# Designing a nanobody against TssE

The target is TssE, a type VI secretion system baseplate subunit from the Bacteroidota/Chlorobiota group: MQASLYDVLSGRFADGRRVDEIHEAYHRVPSILSNLERLFNTRRGSIEHLPDYGLPDITEIYRDIPDSVEKLREALLKAVQRYEPRLRRIRIKAQPIDPYAMRLEFLLSAELVDRTPVRFQTTFSSIEAAHVTPYTRQD

The starting binder is a nanobody: EVQLVESGGGLVQAGESLRLSCAASGSLSLILMMGWYRQPPGKQREGVAAILNNGATYYAESVKGRFAISKANAKNTVYLQMNSLRPEDTAVYYCKVVTAKGYYWGQGTQVTVSS

A model of the two together, with the target as the first chain:
Amino acid sequence: MQASLYDVLSGRFADGRRVDEIHEAYHRVPSILSNLERLFNTRRGSIEHLPDYGLPDITEIYRDIPDSVEKLREALLKAVQRYEPRLRRIRIKAQPIDPYAMRLEFLLSAELVDRTPVRFQTTFSSIEAAHVTPYTRQD
Amino acid sequence: EVQLVESGGGLVQAGESLRLSCAASGSLSLILMMGWYRQPPGKQREGVAAILNNGATYYAESVKGRFAISKANAKNTVYLQMNSLRPEDTAVYYCKVVTAKGYYWGQGTQVTVSS
Repeated sequence: MQASLYDVLSGRFADGRRVDEIHEAYHRVPSILSNLERLFNTRRGSIEHLPDYGLPDITEIYRDIPDSVEKLREALLKAVQRYEPRLRRIRIKAQPIDPYAMRLEFLLSAELVDRTPVRFQTTFSSIEAAHVTPYTRQD
Repeated sequence: EVQLVESGGGLVQAGESLRLSCAASGSLSLILMMGWYRQPPGKQREGVAAILNNGATYYAESVKGRFAISKANAKNTVYLQMNSLRPEDTAVYYCKVVTAKGYYWGQGTQVTVSS
């Protein structure tokens, strides 16, 4: 169950955890976002002592859209699992492709180490850096 | 630098067909997508059809079944076959090309469909 703003303000969660534990976890979200953006904007193999850090060449991914979207999704999952230890139970969903802008979007769902649920949206384009933002859509 | 030359627009009656073409030339990096947008009078530019490098096609709901996009890779040219035209299809039609290095737009060609 994902914590709502009302849950935070009321100091309660359905699972009984205290809000002050959750509040401290949310202070770490900006650091996690920064780490994910760096990770997703590094080409795999470009760091000599970390050859699996980063993502495949995005140009190669774009050559084969839509078929390559699953390859990118898997690469995102593996990279986050290895290089962002503050996230657990990671799931990544591809969103419908925007073929006119050639933009790929992914919804990352995970838990912080204290089990607080978090959702991030990752956006790729053929010419701009990847962006990772909190996902605040209410559904 | 990529240059786009559009052709095939004009004035037609409802129910008739037109075929637009757009030829890309210049510094040819890998083409990822070729497509068509249109801007109806007084409205925002909207996507009409796109064809991706692997041949996958996408269409706006309003043109599905009436328009067909295709490409000739040897000529770096994209085509839009527009059948069963309606007055609401009246717009300036723009070619768009996405490459590994940038996004490029044509100058637009007017399509006018009279009732």

The site combines a helical stretch of the target, including Thr59, Tyr62, Arg63 and Pro66, with loops carrying Ile65, Pro99 through Met102, Ser126 and Ile127. The nanobody reaches it with its binding loops (CDR1, CDR2 and CDR3) and part of its framework. Residues are numbered sequentially along each chain, not by an antibody scheme.

Every structure and outcome here is a computational prediction, not a measurement. Each trial is compared with the parent sequence, meaning the best design so far.

## The target helix and the Pro99–Met102 loop

Trial 1: what does L32R/N54Y/Y59F do?

Result: The combination is computed to be unfavorable. In the parent, binder Leu32 rests against target Tyr62, Asn54 hydrogen-bonds to the backbone of target Ile65, and Tyr59 grazes target Tyr100. The variant has no reliable pose. Charge at a hydrophobic contact or bulk beside the target backbone could be responsible, but the effects cannot be separated.

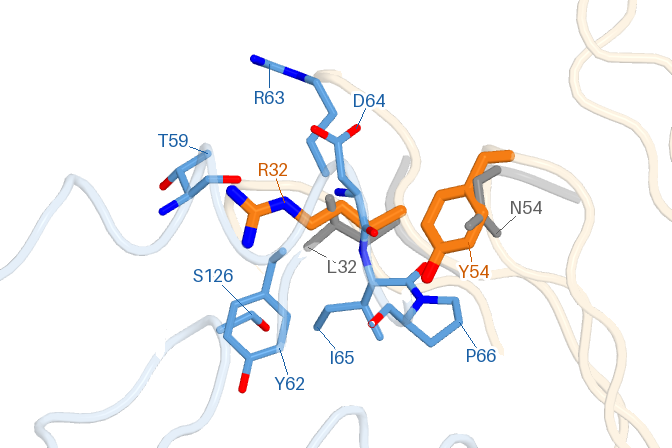
N54Y and L32R overlaid on the parent pose near target Tyr62, Arg63 and Ile65, with old side chains gray, new ones orange and target residues blue. Throughout, dashed lines are the polar contacts of just the one model drawn; some don't hold up in repeat predictions, and the text doesn't count them.

Trial 2: how does V98L fare in CDR3?

Result: This substitution is computed to be unfavorable. Binder Val98 packs against target Met102, whereas with leucine the complex cannot be modelled confidently. Both side chains are hydrophobic, so the position probably depends on valine's compact, branched shape.

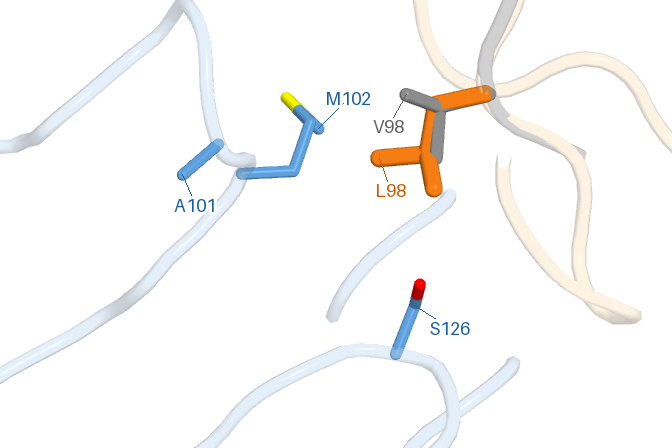
V98L overlaid on the parent pose, beside target Ala101, Met102 and Ser126.

Trial 3: what follows from L30D/L32M/Y58V?

Result: Together they are computed to be unfavorable. Binder Leu30, Leu32 and Tyr58 originally lie against target Arg63, Tyr62 and Pro99, respectively, and no dependable pose emerges once they are replaced. Aspartate can pair with arginine, but it gives up leucine's nonpolar surface, while valine lacks a ring to lay against proline. Either loss might contribute.

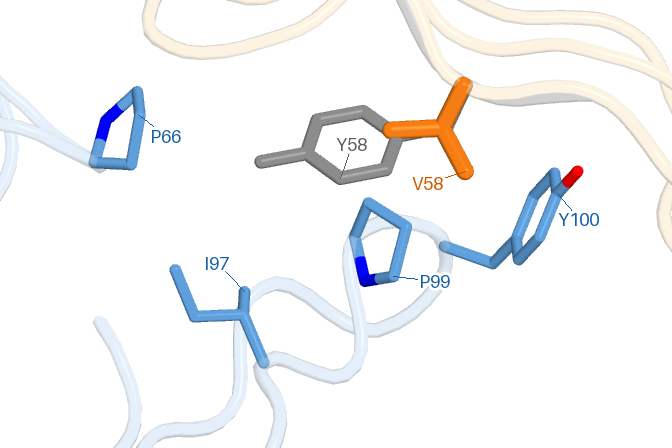
Y58V overlaid on the parent pose, with target Pro66, Ile97, Pro99 and Tyr100.

Trial 4: what about Y58F alone?

Result: The change is computed to be unfavorable. Phenylalanine retains the ring that binder Tyr58 sets against target Pro99, yet the binder's placement becomes uncertain. The hydroxyl appears to matter, although the parent's contacts do not show why.

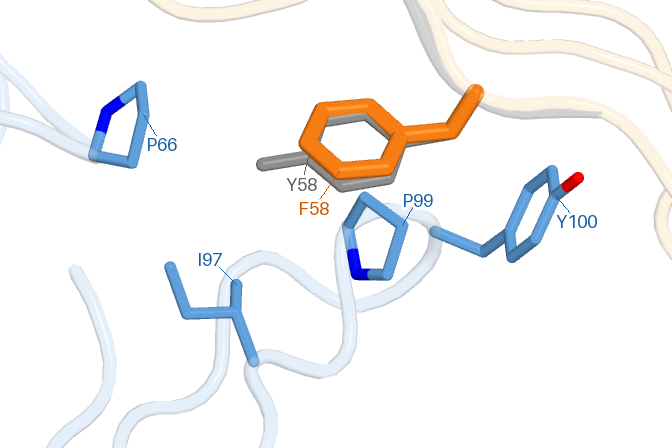
Y58F overlaid on the parent pose, near target Ile97, Pro99 and Tyr100.

Trial 5: where does M33L/N53L/T99D lead?

Result: This set is computed to be roughly neutral, and the parent sequence stays. The pose, however, is different. Binder Met33 packed against target Tyr100 and Met102, while Leu33 meets target Ile22, His23 and Tyr26. Binder Asn53 donated or accepted a hydrogen bond at the backbone of target Arg63, while Leu53 only brushes target Thr136. Binder residue 99 trades light contact with target Ser126 and Ile127 for light contact with target Pro30. A similar outcome on another surface does not show that the original site tolerates these substitutions.

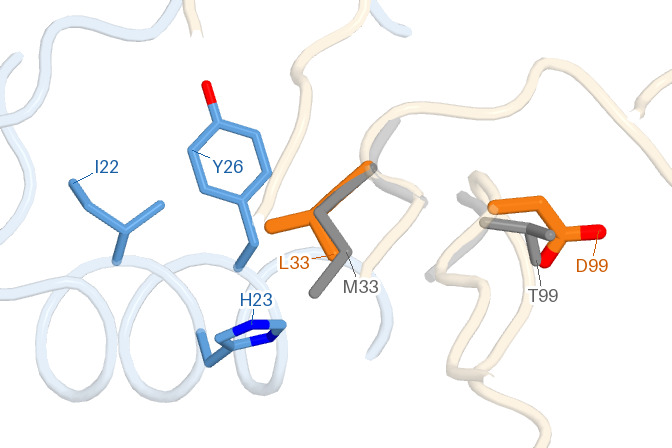
M33L and T99D, with the parent binder overlaid on the variant's pose near target Ile22, His23 and Tyr26.

Trial 6: what is the effect of A50N/N54Y/Y58L in CDR2?

Result: The trio is computed to be unfavorable. In the parent, binder Ala50 nestles against target Pro99 and Tyr100, Tyr58 also covers that proline, and Asn54 bonds to the backbone of target Ile65. The variant finds no convincing pose. A larger, polar residue may fit poorly in alanine's place, though the other substitutions are equally plausible causes.

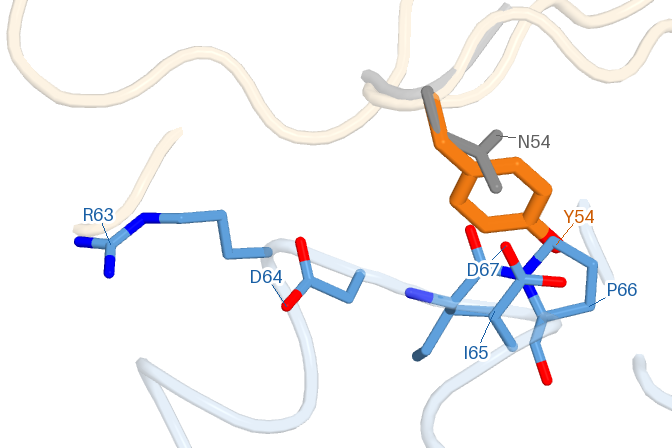
N54Y overlaid on the parent pose, alongside target Arg63 through Asp67.

## CDR3, CDR2 and the surface around Tyr62

Trial 7: what happens with A100M in CDR3?

Result: A100M is computed to be strongly favorable and joins the parent sequence. Binder Ala100 only skims target Ser126 and Ile127, but methionine reaches the helix and packs against target Thr59 and Tyr62. Its long, flexible, nonpolar side chain likely covers surface that alanine leaves open, and sulfur generally sits well against aromatic rings.

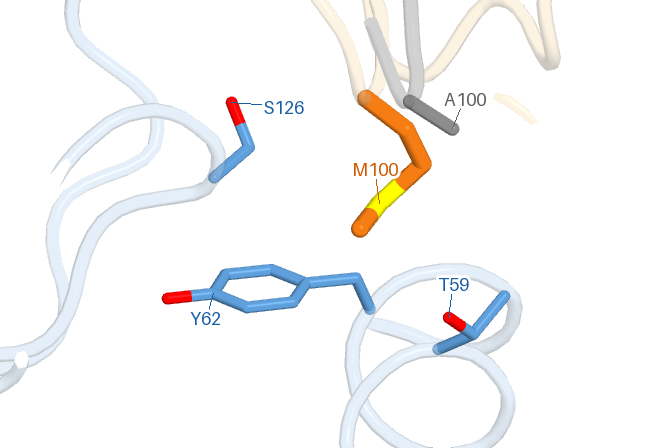
A100M with target Thr59, Tyr62 and Ser126.

Trial 8: how does N54S compare?

Result: The substitution is computed to be favorable and is carried forward. Binder Ser54 hydrogen-bonds to the backbone of target Ile65, just as asparagine did, so no new contact accounts for the gain. A shorter polar side chain may make the same bond with less crowding.

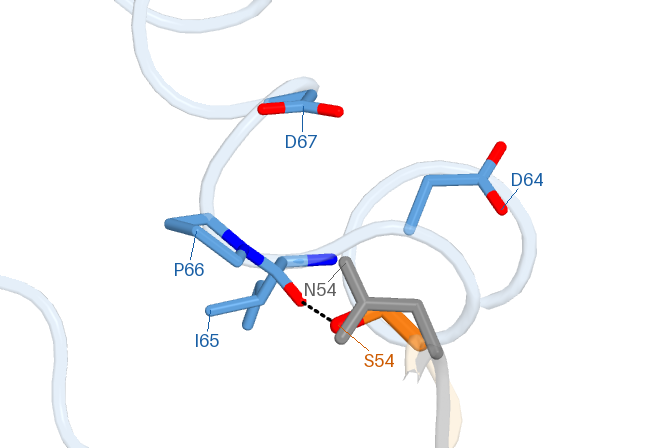
N54S beside target Asp64, Ile65, Pro66 and Asp67.

Trial 9: what does L32G/L52Y/V98S do?

Result: These substitutions are computed to be strongly unfavorable. In the current parent, binder Leu32, Leu52 and Val98 all touch target Met102, with Leu32 also against target Tyr62 and Leu52 against target Ile65. No trustworthy pose remains. Glycine and serine remove hydrophobic surface while tyrosine adds bulk, which probably disrupts this cluster as a whole.

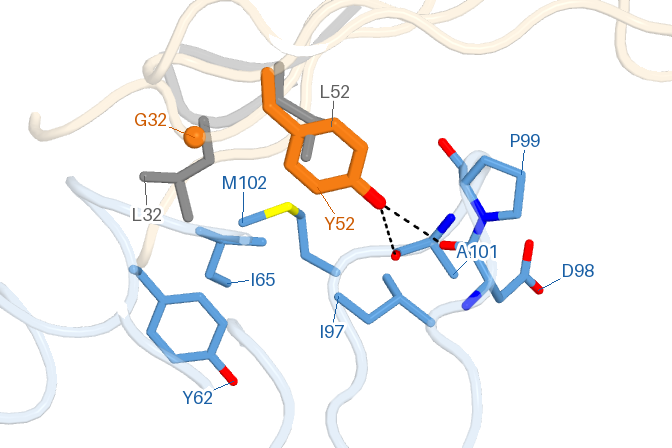
L52Y and L32G near target Tyr62, Ile65 and Met102.

Trial 10: how about L32F/L52F/Y58W?

Result: This combination is computed to be strongly unfavorable. Binder Leu32 and Leu52 fit around target Tyr62, Ile65 and Met102, and binder Tyr58 lies on target Pro99. With larger aromatic side chains at these positions, the binder cannot be placed with confidence. The surface stays hydrophobic, which suggests a problem of shape, though no single substitution can be blamed.

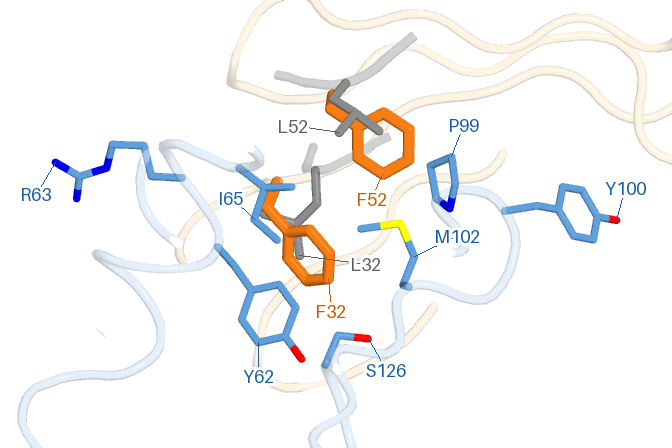
L52F and L32F among target Tyr62, Ile65, Pro99 and Met102.

## The interface rim and the Ser126 loop

Trial 11: what comes of T57K/Y59L/T99N?

Result: The set is computed to be favorable, and all three enter the parent sequence. Binder residue 57 has no persistent target contact as threonine or lysine, and residue 59 only grazes target Tyr100 as tyrosine or leucine. Binder residue 99 hydrogen-bonds through its backbone to target Ser126 both before and after. These unchanged contacts do not explain the gain, and the credit belongs to the group.

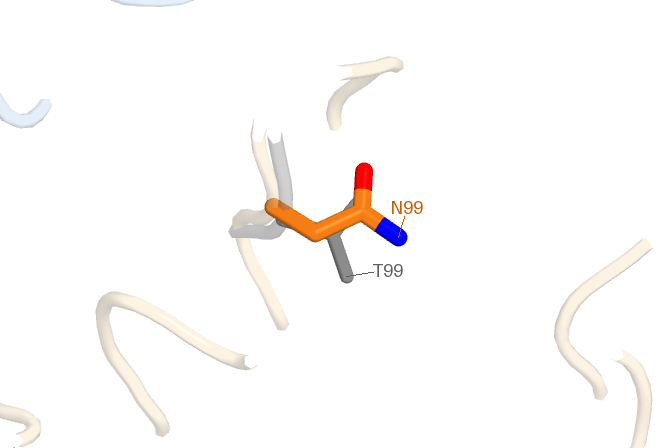
T99N, with no target residue close enough to be drawn.

Trial 12: how does L30N/V98M/G102P fare?

Result: The variant is computed to be strongly unfavorable. Binder Leu30 packed against target Arg63, which Asn30 hardly reaches. Binder Met98 keeps valine's contact with target Met102 and adds target Ala101, while Pro102 loses glycine's faint contact with target Ile127. The hydrogen bond from binder Tyr103 to the backbone of target Ala101 also disappears. A rigid proline or a longer methionine might displace that part of CDR3.

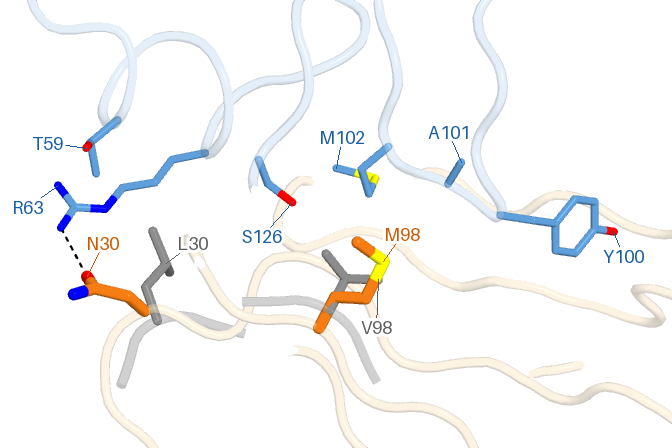
V98M and L30N with target Arg63, Ala101 and Met102.

## Contacts along the target backbone

Trial 13: what is the effect of M33H/Y58W/N99R?

Result: Together these are computed to be strongly unfavorable. The parent sets binder Met33 against target Tyr100 and Met102, lays Tyr58 on target Pro99, and bonds the Asn99 backbone to target Ser126. The variant's pose is unresolved. Histidine is more polar and less pliable than methionine and may suit that hydrophobic spot poorly, but its effect is not isolated.

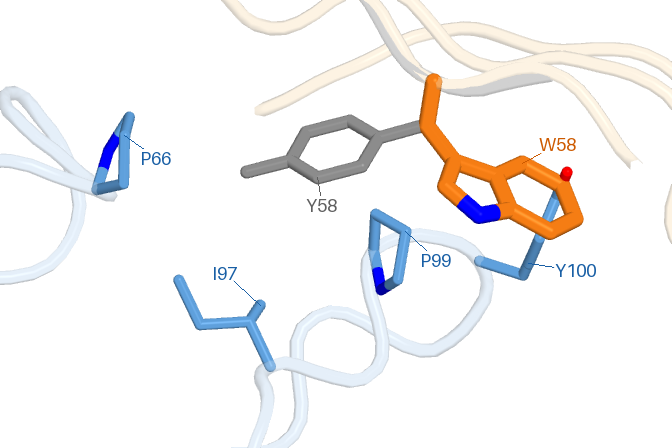
Y58W overlaid on the parent pose, near target Pro66, Ile97, Pro99 and Tyr100.

Trial 14: what happens with N53W/Y58F/K96L?

Result: This trio is computed to be strongly unfavorable. Binder Asn53 and Lys96 hydrogen-bond to the backbone at target Arg63 and Tyr100, respectively, and binder Tyr58 covers target Pro99. No credible pose is found for the variant. Leucine's side chain cannot hydrogen-bond and tryptophan is much larger than asparagine, so both bonds are plausibly lost. Y58F was also unfavorable by itself.

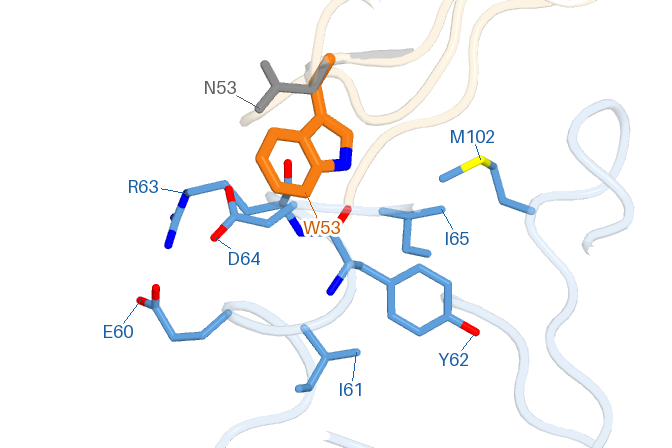
N53W overlaid on the parent pose, beside target Tyr62, Arg63, Asp64 and Ile65.

Trial 15: what does S54W do?

Result: The substitution is computed to be strongly unfavorable. Binder Ser54 bonded to the backbone of target Ile65, whereas Trp54 lies against target Pro117, Val118 and Arg119 in a shifted pose. The binder also loses the Val48 backbone bond to target Tyr100, the Leu52 contact with target Ile65 and the Asn53 bond to target Arg63. Tryptophan is probably too large for the original position, consistent with the results for variants carrying Tyr54.

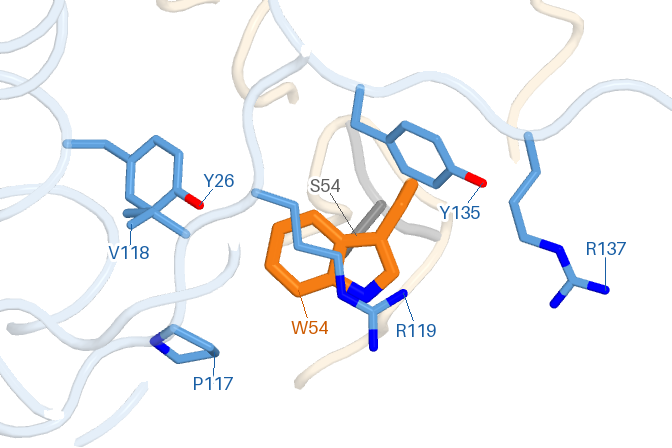
S54W, with the parent binder overlaid on the variant's pose near target Pro117, Val118 and Arg119.

## What the TssE surface wants

The best design carries N54S/T57K/Y59L/T99N/A100M. It has a confidently predicted interface and is computed to be far more favorable than the start.

Its sequence is: EVQLVESGGGLVQAGESLRLSCAASGSLSLILMMGWYRQPPGKQREGVAAILNSGAKYLAESVKGRFAISKANAKNTVYLQMNSLRPEDTAVYYCKVVNMKGYYWGQGTQVTVSS

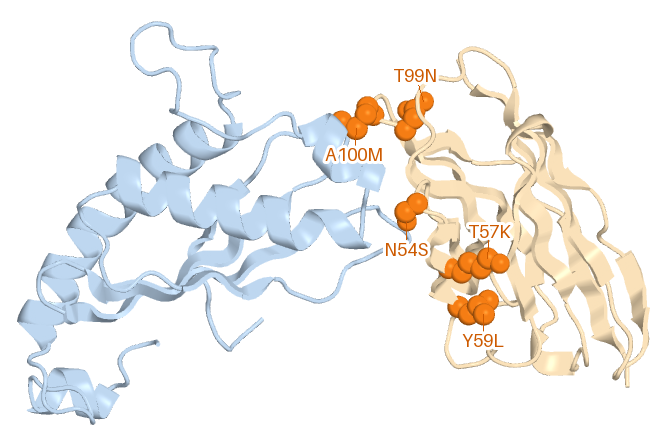
The final complex, with the target pale blue, the binder pale orange and side chains that differ from the start as orange spheres.

The predictions favor a closely fitted hydrophobic center. Binder Met33, Leu52 and Val98 surround target Met102, while binder Met33, Tyr37 and Ala50 meet target Tyr100. Binder Tyr58 covers target Pro99, where even phenylalanine is a poorer choice. Along the helix, binder Leu30 meets target Arg63 and Leu32 meets target Tyr62. The largest gain comes from a long, flexible methionine at binder position 100, reaching target Thr59 and Tyr62.

Around this center, the models favor polar side chains that reach the target backbone: binder Asn53 to Arg63, a small Ser54 to Ile65, Lys96 to Tyr100 and Tyr103 to Ala101. The binder's own backbone adds bonds from Val48 to target Tyr100 and from Asn99 to target Ser126. Binder positions 57, 59 and 99 accept new side chains, at least as a group.

The clearest things to avoid are a bulky ring at binder position 54, leucine at 98 and loss of the Tyr58 hydroxyl. The combined substitutions also caution, less decisively, against shrinking or enlarging the leucines at 32 and 52 or removing the polar groups that bond to the target backbone.